# Mutating a minibinder against a Myxococcia DUF192 protein

The starting design was a helical minibinder of 69 residues that laid its N-terminal loop along its target, a DUF192 domain-containing protein from Myxococcia, and rested two helices beside that loop.

Target sequence: MRRALTLPVLCLAVWIPSCADGEVATRGRLLDREGDVQLELAITIADTEHTRQEGLRLHGPLGDGEALLLVFPNEGTVCITNAGVPFPIDVVFVSSSGLVAAVEPHIPADAPGPFCHPHTAMALELPWDTLRPLNYWKLELF

Starting design: ARYLPLDAESLEELFELVKRSLSEPVEERMERFFRIMARDPSISPETLRDLRAFRARFEELVRRREEAR

This is the structural model for those sequences.
Amino acid sequence: MRRALTLPVLCLAVWIPSCADGEVATRGRLLDREGDVQLELAITIADTEHTRQEGLRLHGPLGDGEALLLVFPNEGTVCITNAGVPFPIDVVFVSSSGLVAAVEPHIPADAPGPFCHPHTAMALELPWDTLRPLNYWKLELF
Amino acid sequence: ARYLPLDAESLEELFELVKRSLSEPVEERMERFFRIMARDPSISPETLRDLRAFRARFEELVRRREEAR
């Protein structure tokens, strides 16, 4: 009986007890230029138009070791805003190959930005003041 | 944070927030935004038109604030 193979999953409820469209959980780590692991992260993925546009406005505050990853279908110039998000954050912009393209530390609560960077396929959102003044290299997902 | 699409509704929301929170850091960030968009060949002609109109409104906002000081 194999009819279910064509309708496998309409809902992946990964970080909300209720069924939430397009959101999954994974693990990741952020490495520096020497290849040393600087952060180990529990990552919620936002990979639909709705979840990307809601971002942390829907998700709420991030605890230590938690992150939200906005995932875009194509690499390009990505703009984000902290408008409507009542807490400050750090963000890492990441290319499709997982390489860090830019960092935006210390984004204030409700800051309109916009914060825009080219060569971006993912935006990794982190608790405020998580980033250190070092050269981040790569995001790995597991 | 959250993804900022460059549609008319999102740009209008952005303008109102910038107006409410206008400051030297916000002005600097807005100028950087306009510079990045102007250099991006993937931006559609429609979006560029909307961004030019937005920029004109923003420049007038800044001018009015400076006149009131």
């Amino acid at each position: 009986m194999r009819r279910a193979l064509t309708l496998p999953v309409l809902c992946l409820a990964v970080w909300i007890p209720s069924c939430a469209d397009g959101e999954v959980a994974t693990r990741g780590r952020l490495l520096d230029r020497e290849g040393d692991v600087q952060l180990e992260l529990a990552i919620t993925i936002a990979d639909t138009e709705h979840t990307r546009q809601e971002g942390l406005r829907l998700h709420g505050p991030l605890g230590d070791g938690e992150a939200l990853l906005l995932v875009f279908p194509n690499e390009g110039t990505v703009c984000i805003t902290n408008a409507g998000v009542p807490f400050p954050i750090d963000v890492v912009f990441v290319s499709s190959s997982g390489l860090v393209a830019a960092v935006e530390p210390h984004i204030p609560a409700d800051a309109p930005g916009p914060f825009c960077h080219p060569h971006t396929a993912m935006a990794l959102e982190l608790p405020w003041d998580t980033l250190r003044p070092l050269n981040y290299w790569k995001l790995e997902l597991f | 944070a959250r993804y900022l699409p460059l549609d008319a509704e999102s740009l209008e929301e952005l303008f109102e927030l910038v107006k409410r929170s206008l400051s030297e850091p916000v002005e600097e960030r807005m100028e950087r935004f306009f510079r990045i968009m102007a250099r991006d060949p993937s931006i559609s002609p429609e979006t560029l038109r909307d961004l030019r109109a937005f920029r004109a409104r923003f420049e007038e906002l800044v001018r009015r604030r400076e006149e009131a000081r």

The binder's first four residues made backbone hydrogen bonds to the target, including its strand around C79 and the adjoining T81. Helices 1 and 2 covered the target's stretch from P112 to C116, and the binder's R29 formed a salt bridge with the target's E104.

All structures and binding effects here were computed, and only experiments could confirm them. Each candidate was built on the incumbent, the best design so far, and compared with it. Mutated residues belong to the binder, and their contact partners to the target.

## L to E at position 4, P to E at 5, L to Q at 14

The binder's L4 lay against C79, I80, T81 and P114, P5 against Q53, and L14 against P112 and P114. The candidate was far less likely to bind, by the model, and could not be placed reliably. Making three nonpolar contacts charged or polar at once probably removed too much hydrophobic surface.

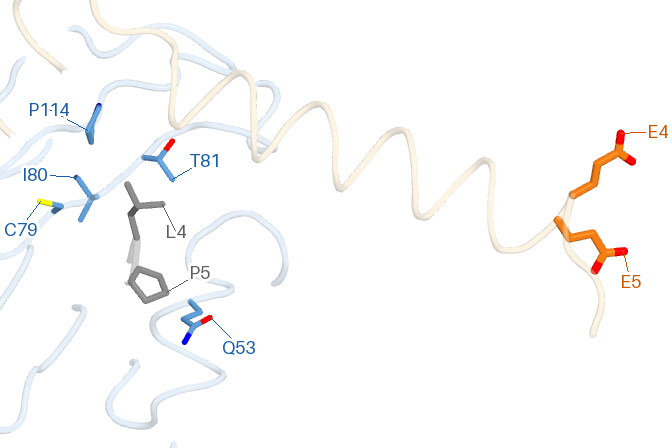
L to E at position 4 and P to E at 5, overlaid on the earlier pose near Q53, C79 and P114, with old side chains gray, new ones orange and target residues blue. Only one of the repeated predictions is pictured each time, with dashes for its possible hydrogen bonds; the description keeps to bonds found in a majority of the models.

## R to V at position 29, F to N at 33

Besides pairing with E104, R29 lay along G113 to F115, while F33 covered C79, P114 and C116. The modelled interaction got weaker. V29 lost the salt bridge, although the binder's R32 took it up. N33 hydrogen-bonded to the backbone of P114 and C116 but left C79, suggesting that polar bonds were a poor substitute for the ring.

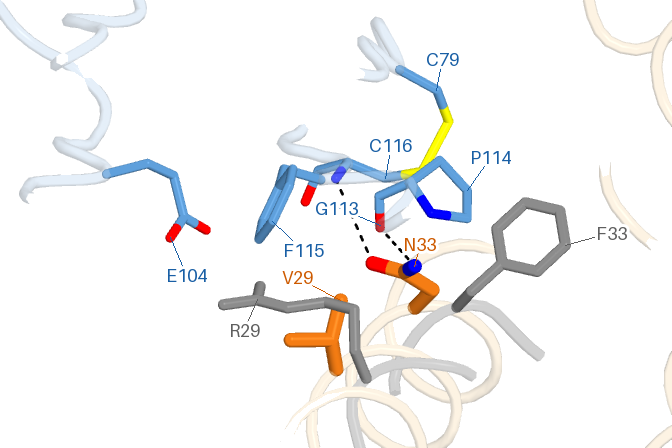
R to V at position 29 and F to N at 33, near C79, E104 and P114.

## A to G at position 1, I to V at 36

A1 touched I80 and bonded through its backbone to L56, N82 and E125; I36 touched C116. With both trimmed, the modelled interaction got stronger, and this candidate became the incumbent. G1 kept the backbone bonds, V36 still reached C116, and the binder's R2 gained a backbone bond to E125. Glycine may have let the terminus settle better, though neither mutation was tested alone.

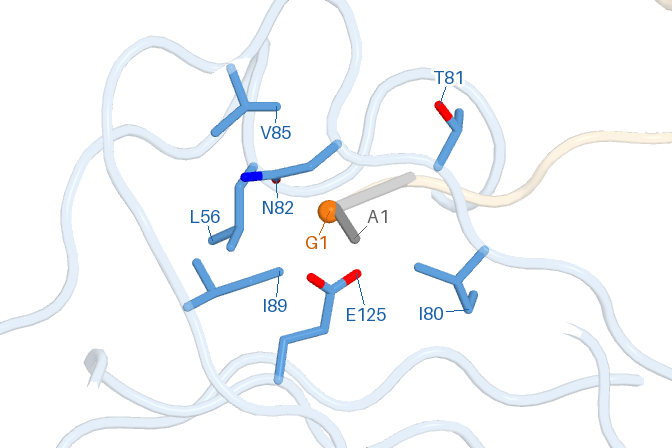
A to G at position 1, among L56, I80, N82 and E125.

## L to F at position 6, D to G at 50

L6 grazed C79, and the binder's D50, in helix 3, made no lasting contact. Binding became much less likely, by the model. F6 settled on C79 and the binder's M37 left C116, which hardly explains so large a drop. Glycine may have destabilized the helix.

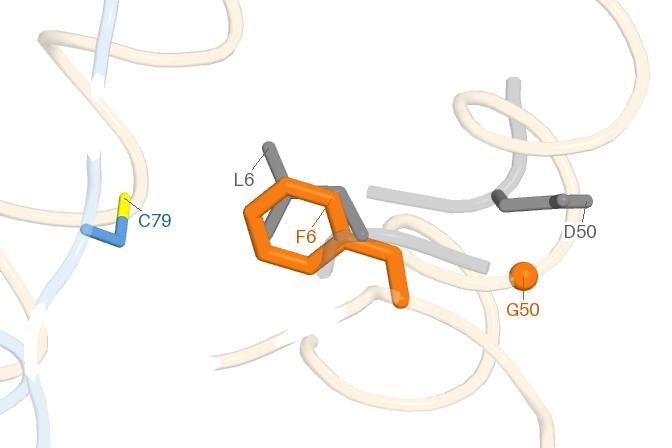
L to F at position 6 and D to G at 50, with the target's C79.

## P to A at position 5, L to I at 17, F to D at 33

P5 rested on Q53, L17 on A83, and F33 on C79, P114 and C116. The modelled interaction weakened sharply. I17 added P112, but A5 only brushed the target, D33 lost C79, and the binder's V36 and M37 came off C116. A carboxylate was probably ill suited to that nonpolar patch.

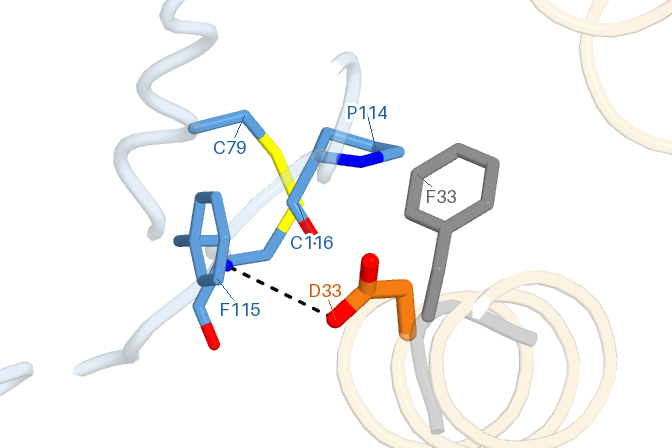
F to D at position 33, beside C79, P114 and C116.

## R to D at position 2, D to Q at 40

R2 lay along Q53, E54, R57 and T81, with hydrogen bonds to T81, A83 and E125; D40 bonded to T77. The model made this candidate far less likely to bind and found no convincing placement. An acid might have seemed a natural partner for the target's R57, but E54 and E125 were also close and may have repelled it.

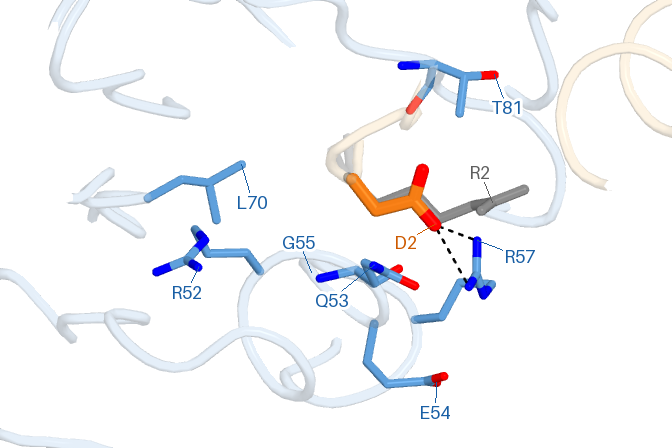
R to D at position 2, near Q53, E54 and R57.

## R to Y at position 2, M to Y at 30

R2 sat close to the like-charged R57, and M30 skimmed G113 and P114. A much weaker modelled interaction resulted. Y2 reached A83 and V85 but lost E54 and E125, while Y30 bonded to the G113 backbone. The rings may have displaced their neighbours, since the binder's R29 left P114 and V36 left C116.

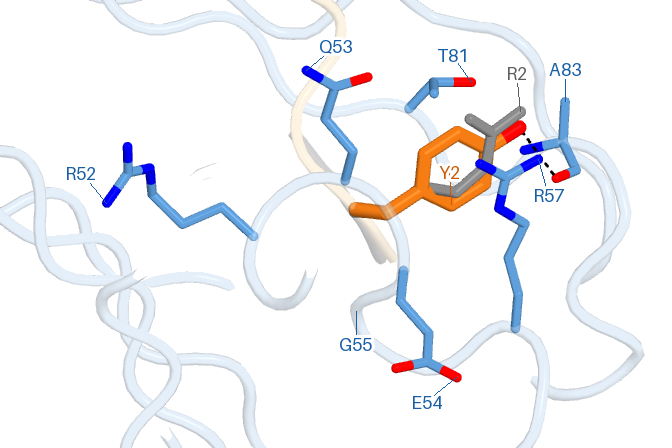
R to Y at position 2, near E54, R57 and A83.

## R to N at position 2, S to W at 21

R2 stretched across Q53, E54 and R57, whereas S21 scarcely reached P112. This pair was less likely to bind, by the model. N2 hydrogen-bonded to R57, and W21 spread over D110 to P112. These gains apparently did not repay the loss of arginine's long packing surface.

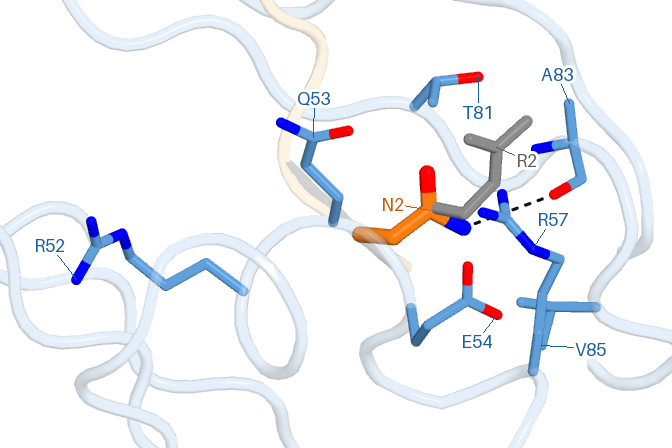
R to N at position 2, near Q53, R57 and T81.

## L to M at position 4, P to I at 5, M to L at 37

L4 contacted C79, T81 and P114, P5 contacted Q53, and M37 contacted T77 and C116. Although all three stayed nonpolar, the modelled interaction got far weaker. M4 kept only C79, while I5 and L37 made glancing contacts. The binder shifted and its Y3 lost the backbone bond to R52, suggesting that shape mattered as well as hydrophobicity.

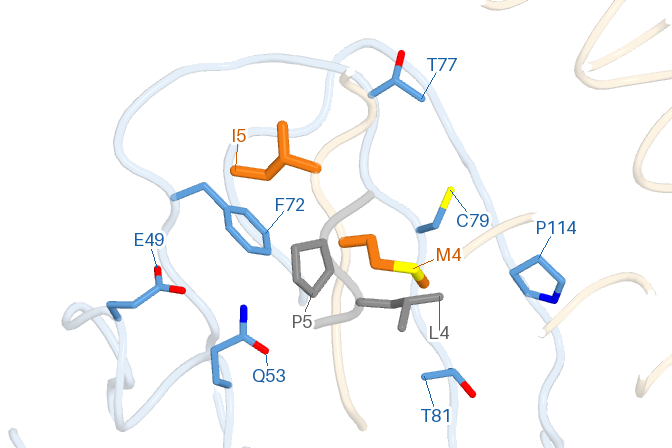
L to M at position 4 and P to I at 5, near Q53, C79 and T81.

## R to H at position 2, Y to L at 3, L to M at 17

R2 spanned Q53, E54, R57 and T81, Y3 lay on R52, Q53 and F72, and L17 touched A83. The chance of binding fell, by the model. L3 kept tyrosine's partners and M17 added P112, but H2 lost E54 and E125. That loss, or leucine's smaller surface, could have been responsible.

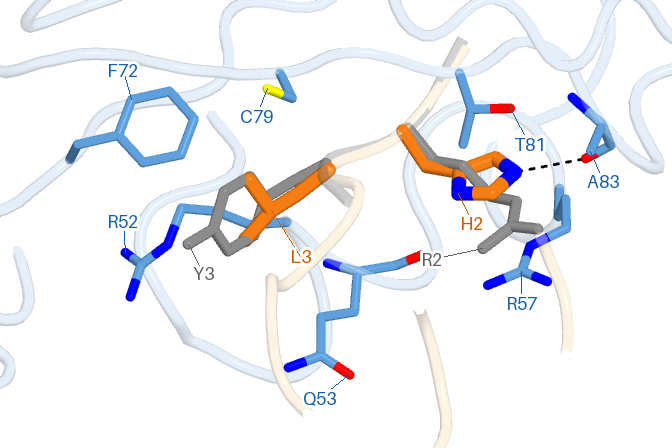
R to H at position 2 and Y to L at 3, near R52, Q53, R57 and F72.

## S to L at position 21, R to K at 29

S21 was at the edge of P112, and R29 paired with E104 while lying along G113 to F115. The modelled interaction became much weaker. L21 gained packing on P112, but K29 retained only F115. Charge alone seemed insufficient, perhaps because lysine lacks arginine's reach and flat guanidinium group.

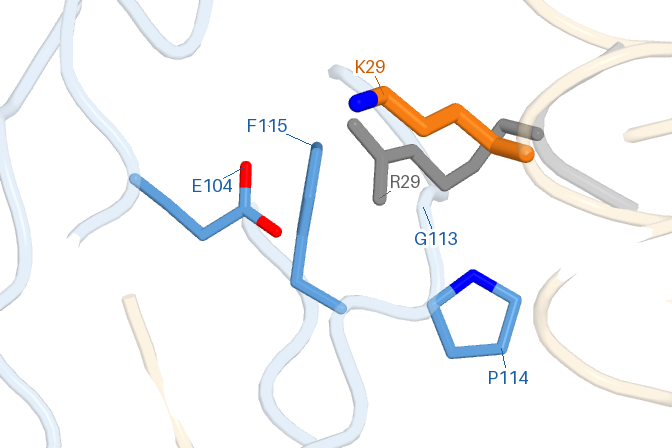
R to K at position 29, beside E104, P114 and F115.

## G to I at position 1, R to E at 2, V to A at 26

G1 and R2 held the terminus through hydrogen bonds to L56, T81, N82, A83 and E125; V26 brushed P112. The candidate was far less likely to bind, by the model, with no dependable pose. The earlier acid at position 2 had gone the same way, although here the bulk at position 1 could also have contributed.

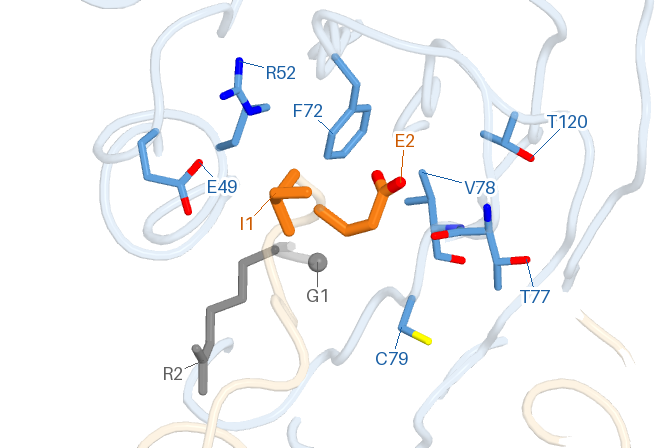
R to E at position 2 and G to I at 1, overlaid on the earlier pose, with E49, R52, F72 and C79.

## G to I at position 1, L to V at 4, V to N at 36

G1 bonded to L56, N82 and E125, L4 sat on C79, T81 and P114, and V36 met C116. The modelled interaction weakened greatly. I1 reached among L70, I80, I89 and V91 but gave up the L56 and N82 bonds, probably a poor exchange. V4 traded P114 for I80, and N36 lost steady contact.

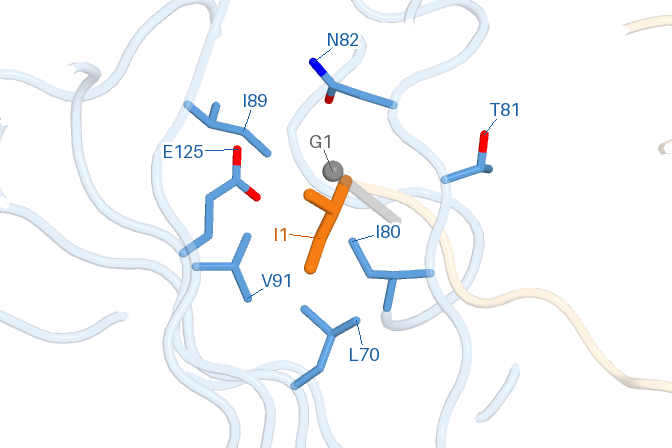
G to I at position 1, among L70, I80, N82 and I89.

## F to H at position 33, M to Y at 37

F33 bridged C79, P114 and C116, next to M37 on T77 and C116. By the model, binding was much less likely. H33 lost C79, and although Y37 picked it up, the binder's L4 left P114 and V36 left C116. A smaller, more polar ring may have filled this patch poorly.

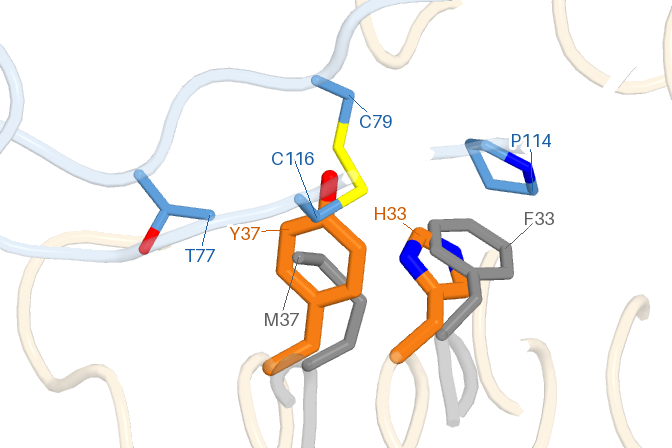
F to H at position 33 and M to Y at 37, over T77, C79, P114 and C116.

## L to I at position 4, L to I at 17, R to Y at 32

L4 touched C79, T81 and P114, L17 touched A83, and R32 had no stable partner. This candidate was more likely to bind, by the model, and became the incumbent. I4 exchanged P114 for I80, I17 added P112, and Y32 took over C116 from the binder's V36 and M37. The binder's S21 and V26 also closed onto P112. Better nonpolar coverage plausibly helped, though no single mutation could be credited.

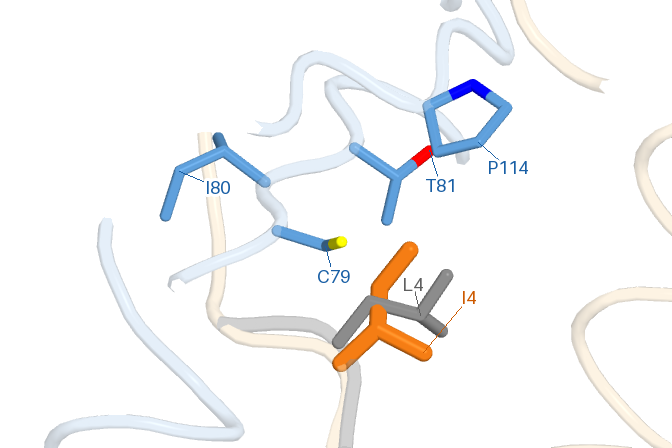
L to I at position 4, against C79, I80 and T81.

## R to K at position 2, P to E at 5, M to F at 30

In the new incumbent, R2 lay on R57 and T81, P5 on Q53, and M30 on P114. The modelled interaction got much weaker. F30 kept P114, but K2 left R57 and the binder's Y32 left C116. E5 sat near the target's E49, where repulsion probably added to the cost.

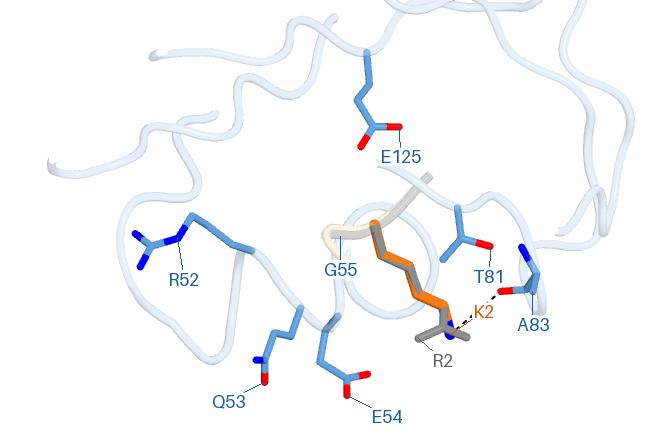
R to K at position 2, near Q53, T81 and A83.

## R to G at position 2, I to F at 4, F to Y at 33

R2 rested on R57 and T81, I4 on C79 to T81, and F33 on C79, P114 and C116. Binding was far less likely, by the model. G2 kept only backbone bonds, F4 swapped I80 for P114, and Y33 bonded to the C116 backbone but lost C79. Helix 1 also lost contacts at A83 and P112, suggesting that the larger rings disturbed the fit.

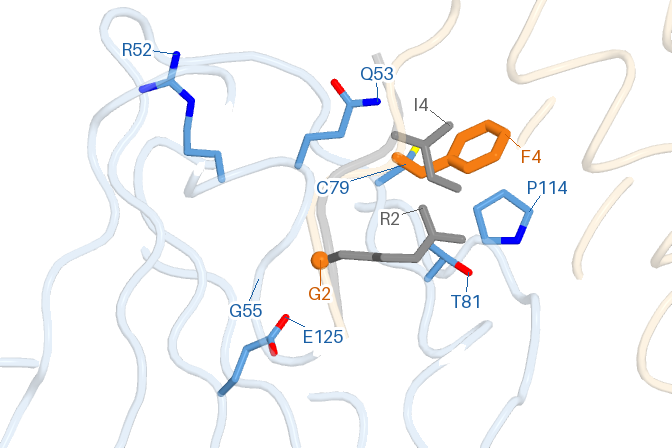
R to G at position 2 and I to F at 4, near C79, T81 and P114.

## I to E at position 4, P to S at 5

I4 covered C79 to T81, and P5 leaned on Q53. The modelled interaction turned far weaker. E4 kept the backbone bond to C79 but lost I80, and S5 hydrogen-bonded to Q53, while contacts elsewhere with P112 and C116 fell away. Partly burying a charge and loosening the loop were both plausible costs.

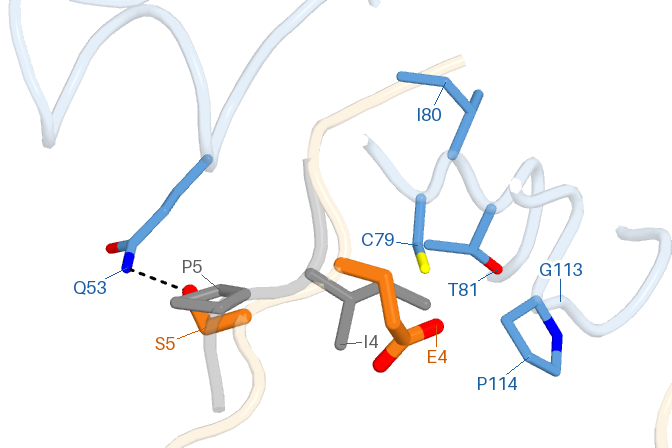
I to E at position 4 and P to S at 5, near Q53, C79 and I80.

## The resulting design and what the target wants

The best design carried A to G at position 1, L to I at 4 and 17, R to Y at 32, and I to V at 36. It was more likely to bind than the start, by the model, and its interface was predicted with confidence.

Final design: GRYIPLDAESLEELFEIVKRSLSEPVEERMEYFFRVMARDPSISPETLRDLRAFRARFEELVRRREEAR

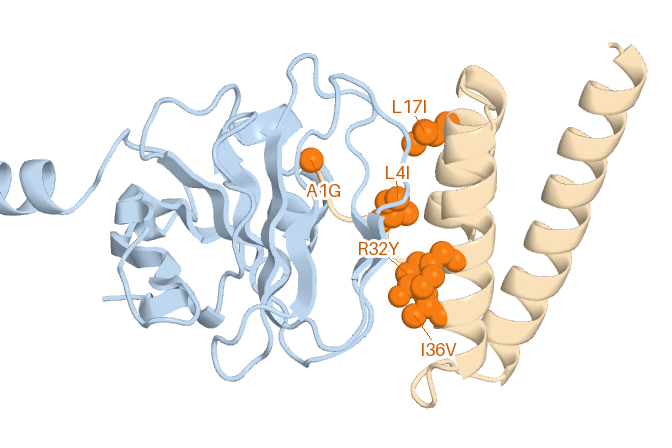
The whole final complex, with the target pale blue, the binder pale orange and the side chains that differ from the start as orange spheres.

Mutations always came in groups, so preferences at single positions remained inferences. The predictions favored an N-terminal loop bonded through its backbone to the target's R52, L56, C79 and T81. It did best with glycine at position 1, arginine at 2 despite the nearby R57, tyrosine at 3, isoleucine or leucine at 4, and proline at 5.

On the helices, the predictions favored arginine at 29 for the target's E104 and phenylalanine at 33 for C79, P114 and C116. Around these, isoleucine at 17, tyrosine at 32, valine at 36 and methionine at 37 supplied largely nonpolar packing.

The predictions went against acids at positions 2, 4 and 5, bulk at 1, and polar groups at 33. Added contacts generally did not pay in the model when they came at the expense of the terminal backbone bonds or the existing close packing.